The binder in this post covers a mixed patch on a histidine kinase/HSP90-like ATPase domain-containing protein from Pseudomonadota. On one side lies a loop dotted with phenylalanines and acidic residues. Beside it are a stretch of strand, a short helical turn and the target's C-terminal tail.

The target's sequence is: MAPKASLSLLFKAVIEEVRDTFPLFKDIDGDNQFDFELFGGAYHVIYDALYVIIYNAAKHGKPTSHLEKFYTIDPSNYKIIVSVSSDIKDSDNEDYINSRLQVDQEMDIDNAQLSEDRSGIKKLYHLMKYDNNFVIEKIECSNRKVNIIFSYKVLHNV

The starting design is a helical minibinder of 66 residues: MKEAVKRAKKLYEKIKAAGGKATEEDMKELKEIISILENADDKDSQDYEEVRQTLFKIINLLEKAQ

Here is the predicted structure of the unmutated complex.
């Protein structure tokens, strides 16, 4: 049987797609402790979220750094939790980036269409409108890194 | 934690044999095993990781069957 779609394969697929535009973009390989299959809407929403996050890291982040990734489960809440971290450029102002990230969290969807030069962060909030299982848990800049954590609820009918 | 591994694997095999359909009793067992995992003293042990991965497999089976 062909391999099923899984979170690790999804990361690889998204990173390969982003590397078509940013050939020198890198991630830390082999830091995944486990894997699990994604089905239907979960696959598509998580793919779209990862693409936005990883593309943003490649476009705006430090060219010589590596993307750090981690994922696990929150068993109490039946959530897949995904964390992605990337370095900001040496010339970037951390406080300015953090303030811009906080403004984007206020769900200004109309400005997303008008602000094409912004990162895809507003698109992440758009995904939350279309799938209640997808939640942005954290977007912040600290320690010279942009840190994004999202969750996806599985078994929502239990 | 060794008992939690046995319980998780037994639950996994039961739900797998049922085509991903869990009874009310199966869901209670799942929640109990999750509680054991959350309250574990050593979250770096091999047994902890075995329970956690087995819980992922159970959750995947349940999600697939929905």
């Amino acid at each position: 049987m062909a391999p099923k779609a899984s979170l690790s394969l999804l990361f690889k697929a998204v990173i390969e797609e982003v590397r078509d535009t940013f050939p020198l973009f890198k991630d830390i390989d082999g830091d995944n402790q486990f894997d699990f299959e994604l089905f239907g809407g979960a696959y598509h929403v998580i793919y779209d979220a990862l693409y936005v996050i990883i593309y943003n890291a490649a476009k705006h982040g430090k060219p010589t750094s590596h993307l750090e990734k981690f994922y696990t489960i929150d068993p109490s809440n039946y959530k897949i939790i995904v964390s992605v971290s990337s370095d900001i450029k040496d010339s970037d102002n951390e406080d300015y980036i953090n303030s811009r990230l906080q403004v984007d969290q206020e769900m200004d969807i109309d400005n997303a269409q008008l602000s094409e030069d912004r990162s895809g962060i507003k698109k992440l909030y758009h995904l939350m409108k279309y799938d209640n299982n997808f939640v942005i848990e954290k977007i912040e800049c600290s320690n010279r890194k942009v840190n994004i954590i999202f969750s996806y609820k599985v078994l929502h009918n239990v | 934690m060794k008992e939690a591994v046995k319980r998780a694997k037994k639950l996994y095999e039961k739900i797998k044999a049922a085509g991903g359909k869990a009874t009310e009793e199966d869901m209670k067992e799942l929640k109990e095993i999750i509680s054991i995992l959350e309250n574990a003293d050593d979250k770096d042990s091999q047994d902890y990781e075995e329970v956690r991965q087995t819980l992922f497999k159970i959750i995947n089976l349940l999600e697939k069957a929905q």

All structures and binding outcomes here come from computed predictions, not measurements. The binder meets the target with its second and third helices. Every mutation is in the binder, and each variant is compared with the reference, meaning the best design so far.

The first variant is Glu63→Tyr, in helix 3. The glutamate lies against the target's Phe39 and Val154 and hydrogen bonds to the backbone of Leu155. Predicted binding improves greatly, and this variant becomes the reference. The tyrosine keeps Phe39 and Val154, adds Phe36, and hydrogen bonds to the Phe39 backbone instead. Nearby, the binder's Lys64 reaches the target's Glu37, though Asn60 stops resting against it. An aromatic ring probably suits these nonpolar surroundings better than a carboxylate does.

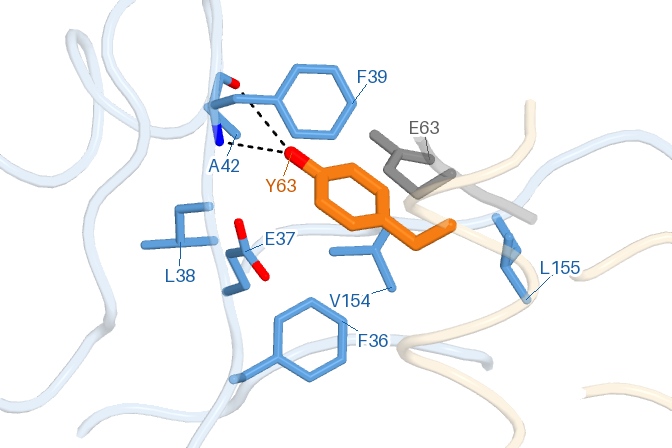
Glu63→Tyr, with the old side chain in gray, the new one in orange, and target residues including Phe36, Phe39 and Val154 in blue. Here and below, any dashes link polar atoms that lie close in one sampled model; the text counts only contacts that most of the models share.

Phe56→Ser changes a helix 3 residue that sits against the target's Phe34 and Ile73. The calculation favors it, and the serine is carried forward. Despite its size, it touches both of the same residues, and the binder's Asn60 settles back against the target's Glu37. The ring may have been more than this spot comfortably holds.

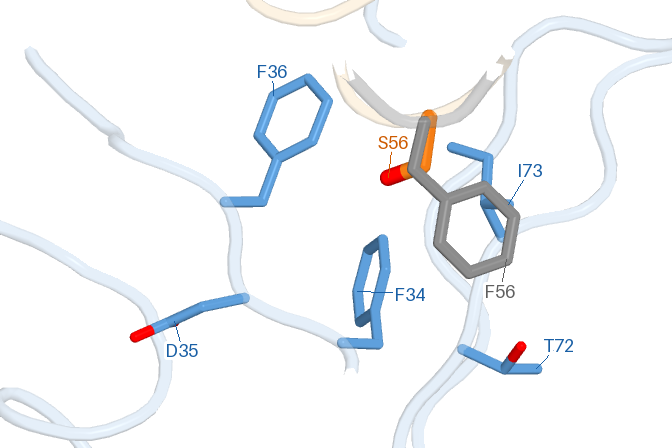
Phe56→Ser, beside the target's Phe34, Phe36 and Ile73.

Near the end of helix 3, Leu62 rests on Leu155 in the target's tail. With Leu62→Phe, predicted binding falls sharply, so the leucine stays. Phenylalanine touches the same residue and finds no new partner. The contacts do not explain the drop, though a flat, rigid ring may fit here less well than a branched chain.

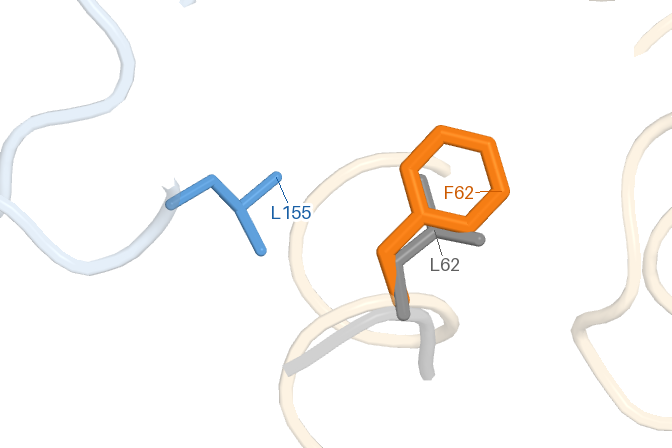
Leu62→Phe, next to the target's Leu155.

In helix 2, Leu37→Tyr replaces a side chain that only grazes the target's Pro75. Predicted binding is improved, and Tyr37 joins the reference. The tyrosine makes firm contact with the proline, a common pairing for aromatic rings and the likely source of the gain. Elsewhere, the binder's Arg52 trades a hydrogen bond to Thr72 for contact with Ile73, and its Glu38 comes close to the like-charged Asp74.

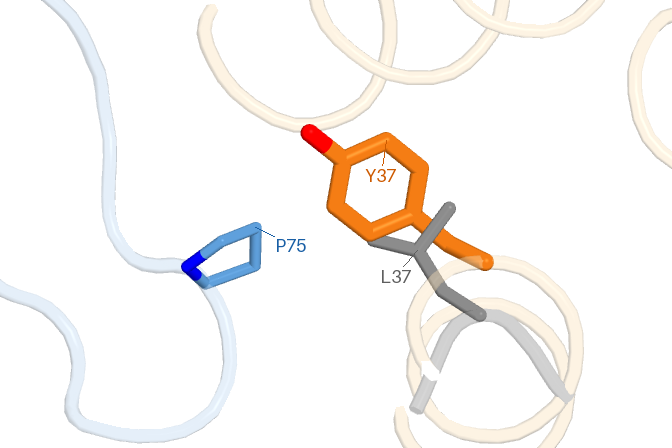
Leu37→Tyr, with the target's Pro75.

Arg52→Asp shortens the helix 3 side chain that now leans on the target's Ile73, and reverses its charge. This variant is disfavored by the calculation and set aside. The aspartate makes only faint contact with Thr72 and Ile73. It probably lacks the reach of arginine, and a negative charge may be unwelcome on a strand that also carries Asp74.

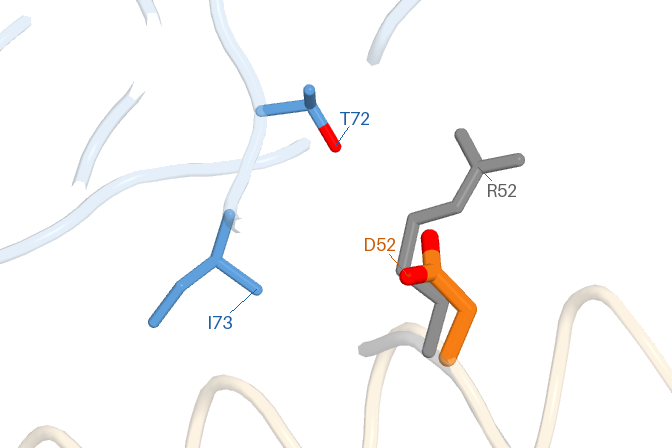
Arg52→Asp, alongside the target's Thr72 and Ile73.

Glu38, in helix 2, touches and hydrogen bonds to the target's Ser76 while sitting near Asp74. Glu38→Ala leaves predicted binding essentially unchanged, and the reference keeps its glutamate. Alanine hardly reaches Ser76, so the hydrogen bond disappears along with the close approach of like charges. The two effects may cancel, or neither may matter much.

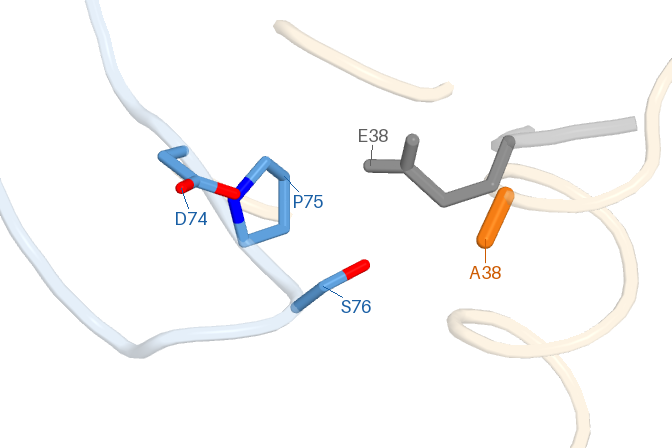
Glu38→Ala, near the target's Asp74, Pro75 and Ser76.

Lys31→Arg swaps one positive residue for another in helix 2, where the lysine hydrogen bonds to the backbone of the target's last residue, Val158. The calculation shows no real preference, so lysine remains. Arginine loses the bond and merely brushes Tyr78 and Val158, which suggests that this link to the tail contributes little.

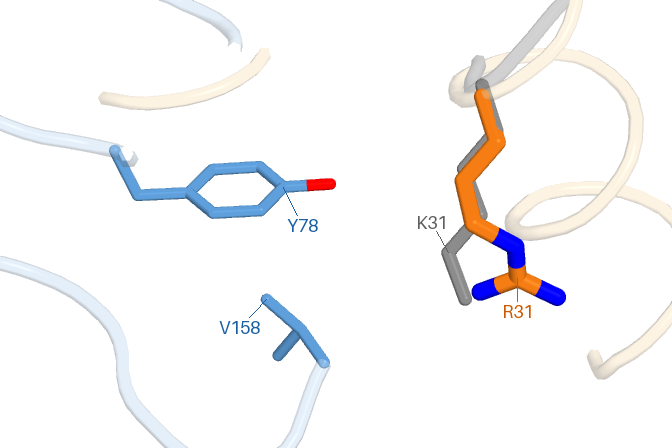
Lys31→Arg, with the target's Tyr78 and Val158.

Ala18→Ser falls in helix 1, where the alanine has no consistent contact with the target. Predicted binding stays about the same, and the mutation is not kept. Serine has no lasting contact either. Even so, the binder's Arg52 regains its hydrogen bond to Thr72 and Gln66 touches Leu155, a reminder that modelled contacts can shift far from a mutation with little consequence.

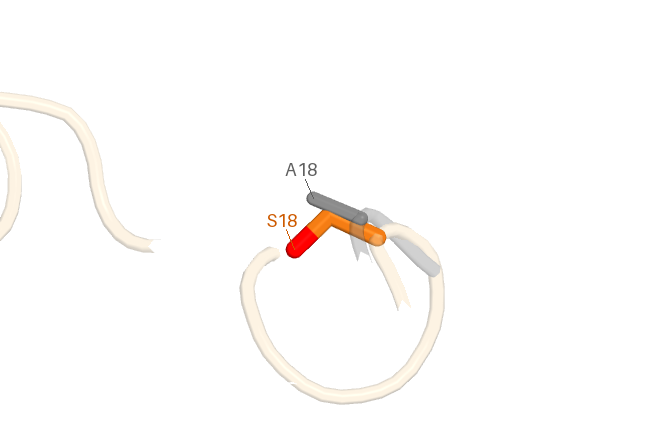
Ala18→Ser, with no target residue close enough to be drawn.

Lys31→Trp returns to the lysine that bonds to the target's Val158 backbone. The calculation strongly disfavors it, and the reference stands. Tryptophan only skims Tyr78 and Val158, and the binder's Arg52 slips off Ile73. Since arginine gives up the same hydrogen bond at no cost, the likelier problem is the missing positive charge or a bulky ring with nowhere to settle.

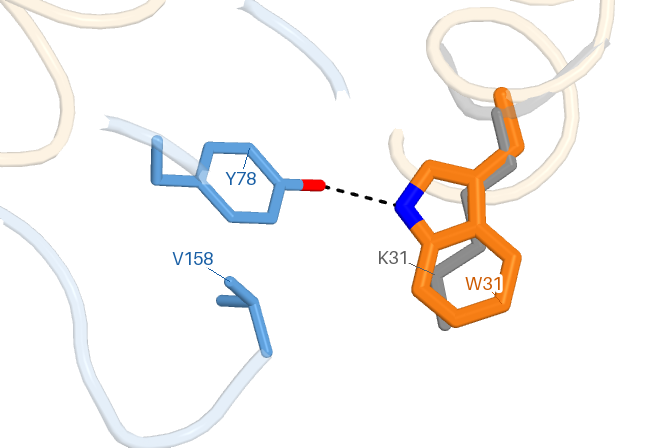
Lys31→Trp, with the target's Tyr78 and Val158.

Ile59 sits in helix 3 at the heart of the interface, touching the target's Phe36, Ile73, Pro75, Tyr78 and Leu155. Ile59→Val trims it by one carbon. Predicted binding is reduced, and isoleucine is retained. Valine still meets Phe36, Tyr78 and Leu155 but no longer reaches Ile73 or Pro75, so it probably leaves this hydrophobic hollow underfilled.

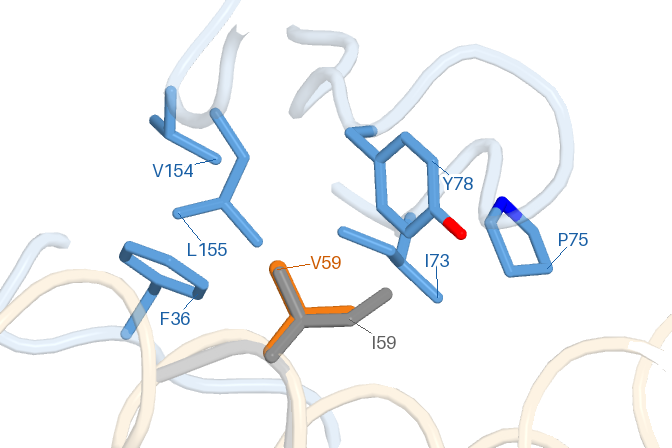
Ile59→Val, among the target's Phe36, Ile73, Pro75, Tyr78 and Leu155.

Next door, Asn60 lies against the target's Phe36 and Glu37 and hydrogen bonds to the Glu37 backbone. Asn60→Ser lowers predicted binding and is dropped. Serine holds on to Phe36 but loses both the contact and the bond with Glu37. Although polar, it appears too short to do the asparagine's job.

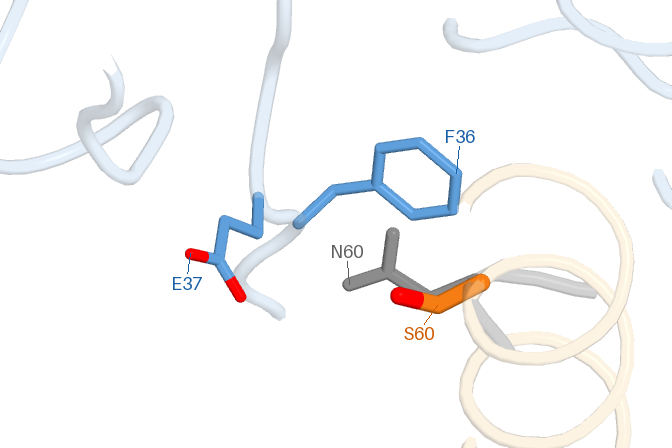
Asn60→Ser, facing the target's Phe36 and Glu37.

Leu30→Phe enlarges a helix 2 residue that has only glancing contact with the target's Tyr78. The calculation prefers the reference, which is left as it is. The new ring does sit against Tyr78, but the binder's Ile34 loses Pro75, and Arg52 moves from Ile73 to Thr72. The added bulk may nudge helix 2 out of place, costing more than the new contact gains.

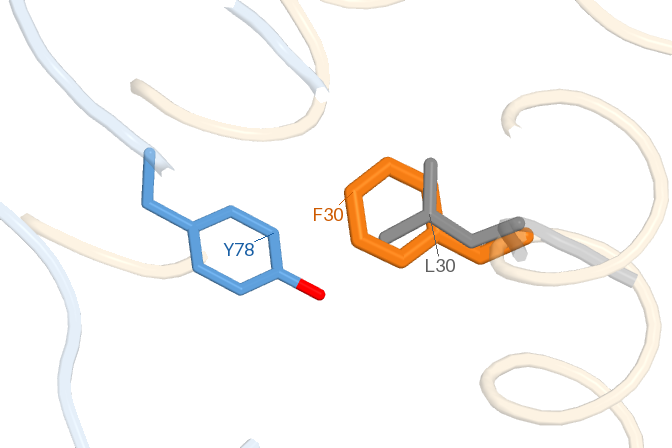
Leu30→Phe, beside the target's Tyr78.

Leu62→Asp puts a negative charge where leucine meets the target's Leu155. The result is a large reduction in predicted binding, and the variant is discarded. Aspartate scarcely contacts Leu155, the binder's Ile59 loses that residue too, and Lys31 lets go of Val158. The tail seems to need a nonpolar partner here and, given the phenylalanine result, one of about leucine's shape.

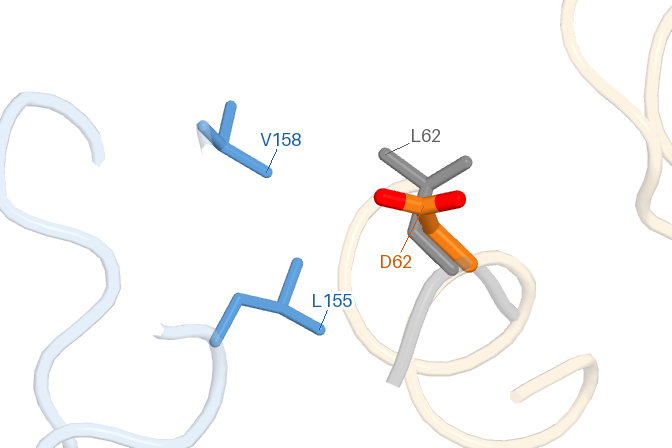
Leu62→Asp, with Leu155 and Val158 of the target's tail.

Asn60→Lys brings a long, positive side chain to the position that touches the target's Phe36 and bonds to the Glu37 backbone. It is heavily disfavored by the calculation, so Asn60 stays. The lysine forms no salt bridge with Glu37. It lies along Phe34 and Phe36 and bonds to the Asp35 backbone, while the binder's Ile34 loses Pro75 and Arg52 loses Ile73. Making room for it may shift the whole binder.

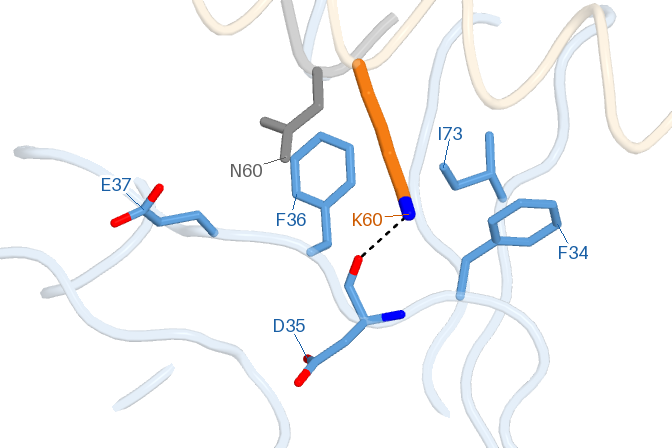
Asn60→Lys, near the target's Phe34, Asp35, Phe36 and Glu37.

Asn60→Phe offers an aromatic ring in place of the amide that meets the target's Phe36 and Glu37. Predicted binding drops steeply, and the reference is unchanged. The ring contacts Phe34, Phe36 and Glu37, but it cannot form the hydrogen bond. Ile34 and Arg52 of the binder shift as they do with lysine, again suggesting that a large residue disturbs the fit.

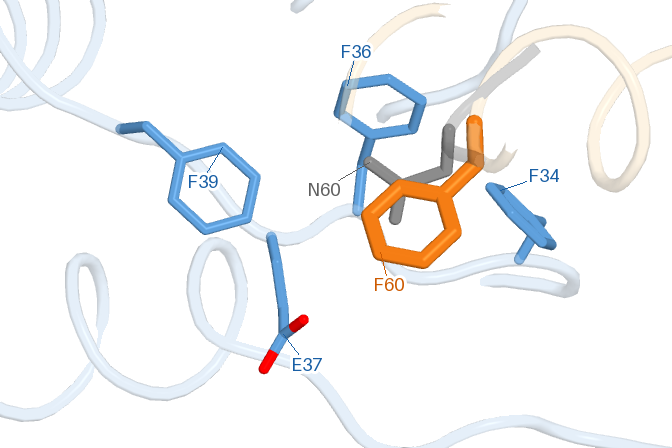
Asn60→Phe, among the target's Phe34, Phe36, Glu37 and Phe39.

Asn60→Tyr tries a ring with a hydroxyl at the same site, opposite the target's Phe36 and Glu37. Predicted binding is reduced, though less than with phenylalanine, and the mutation is not adopted. Tyrosine touches Phe34 and Phe36 and keeps a hydrogen bond to the Glu37 backbone, which may soften the loss. The same shifts at the binder's Ile34 and Arg52 appear, so size probably still counts against it.

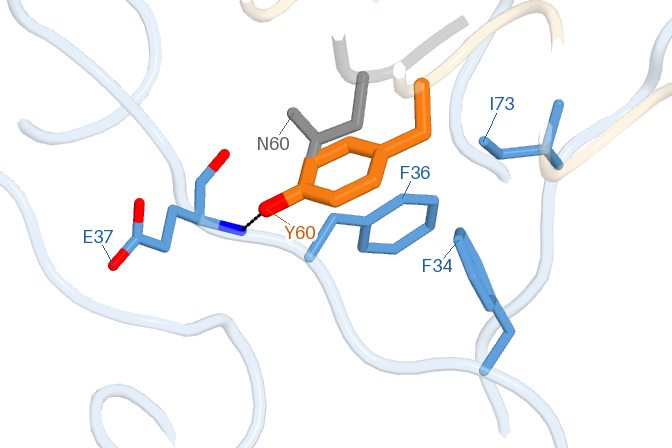
Asn60→Tyr, with the target's Phe34, Phe36, Glu37 and Ile73.

Ser56→Tyr puts a ring back where serine touches the target's Phe34 and Ile73. The calculation disfavors the change, and serine stays. Tyrosine keeps those contacts, adds Asp35 and Phe36, and hydrogen bonds to the backbone of both, while the binder's Arg52 loses Ile73. The richer contacts do not account for the outcome. Serine also does better than phenylalanine here, so crowding by a large ring is a plausible cause.

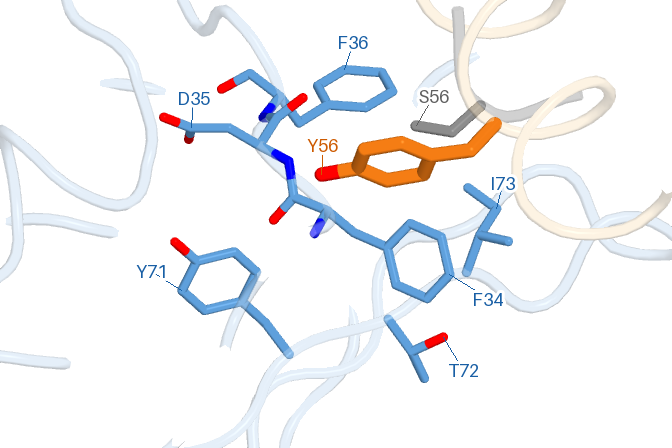
Ser56→Tyr, near the target's Phe34, Asp35, Phe36 and Ile73.

The best design overall carries Glu63→Tyr, Phe56→Ser and Leu37→Tyr. Its predicted binding is greatly improved over the start, and its interface is modelled with confidence.

Its sequence is: MKEAVKRAKKLYEKIKAAGGKATEEDMKELKEIISIYENADDKDSQDYEEVRQTLSKIINLLYKAQ

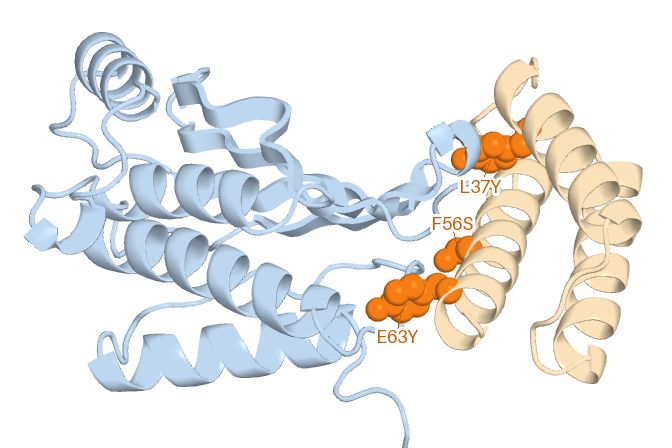
The final complex, with the target in pale blue, the binder in pale orange, and the side chains that differ from the start as orange spheres.

On this target, the predictions favor a nonpolar core with closely fitted side chains. The binder's Ile59 fills the hollow among Phe36, Ile73, Pro75, Tyr78 and Leu155, and Leu62 supports the tail at Leu155. Tyrosine is favored at position 63, against the target's Phe36, Leu38, Phe39 and Val154, and at position 37, over Pro75. The binder's Ile34 on Pro75, Ser76 and Tyr78, and its Lys64 in a salt bridge with Glu37, also contribute contacts, though neither is tested by mutation.

Facing the target's loop, the predictions favor a small residue at binder position 56 and asparagine at 60, where it bonds to the Glu37 backbone. Arginine is preferred to aspartate at 52, position 31 accepts lysine or arginine, and 38 tolerates alanine. The changes to avoid, by these calculations, are aromatic rings at 30, 31, 56, 60 and 62, acidic residues at 52, 62 and 63, lysine at 60, and shorter side chains at 59 and 60.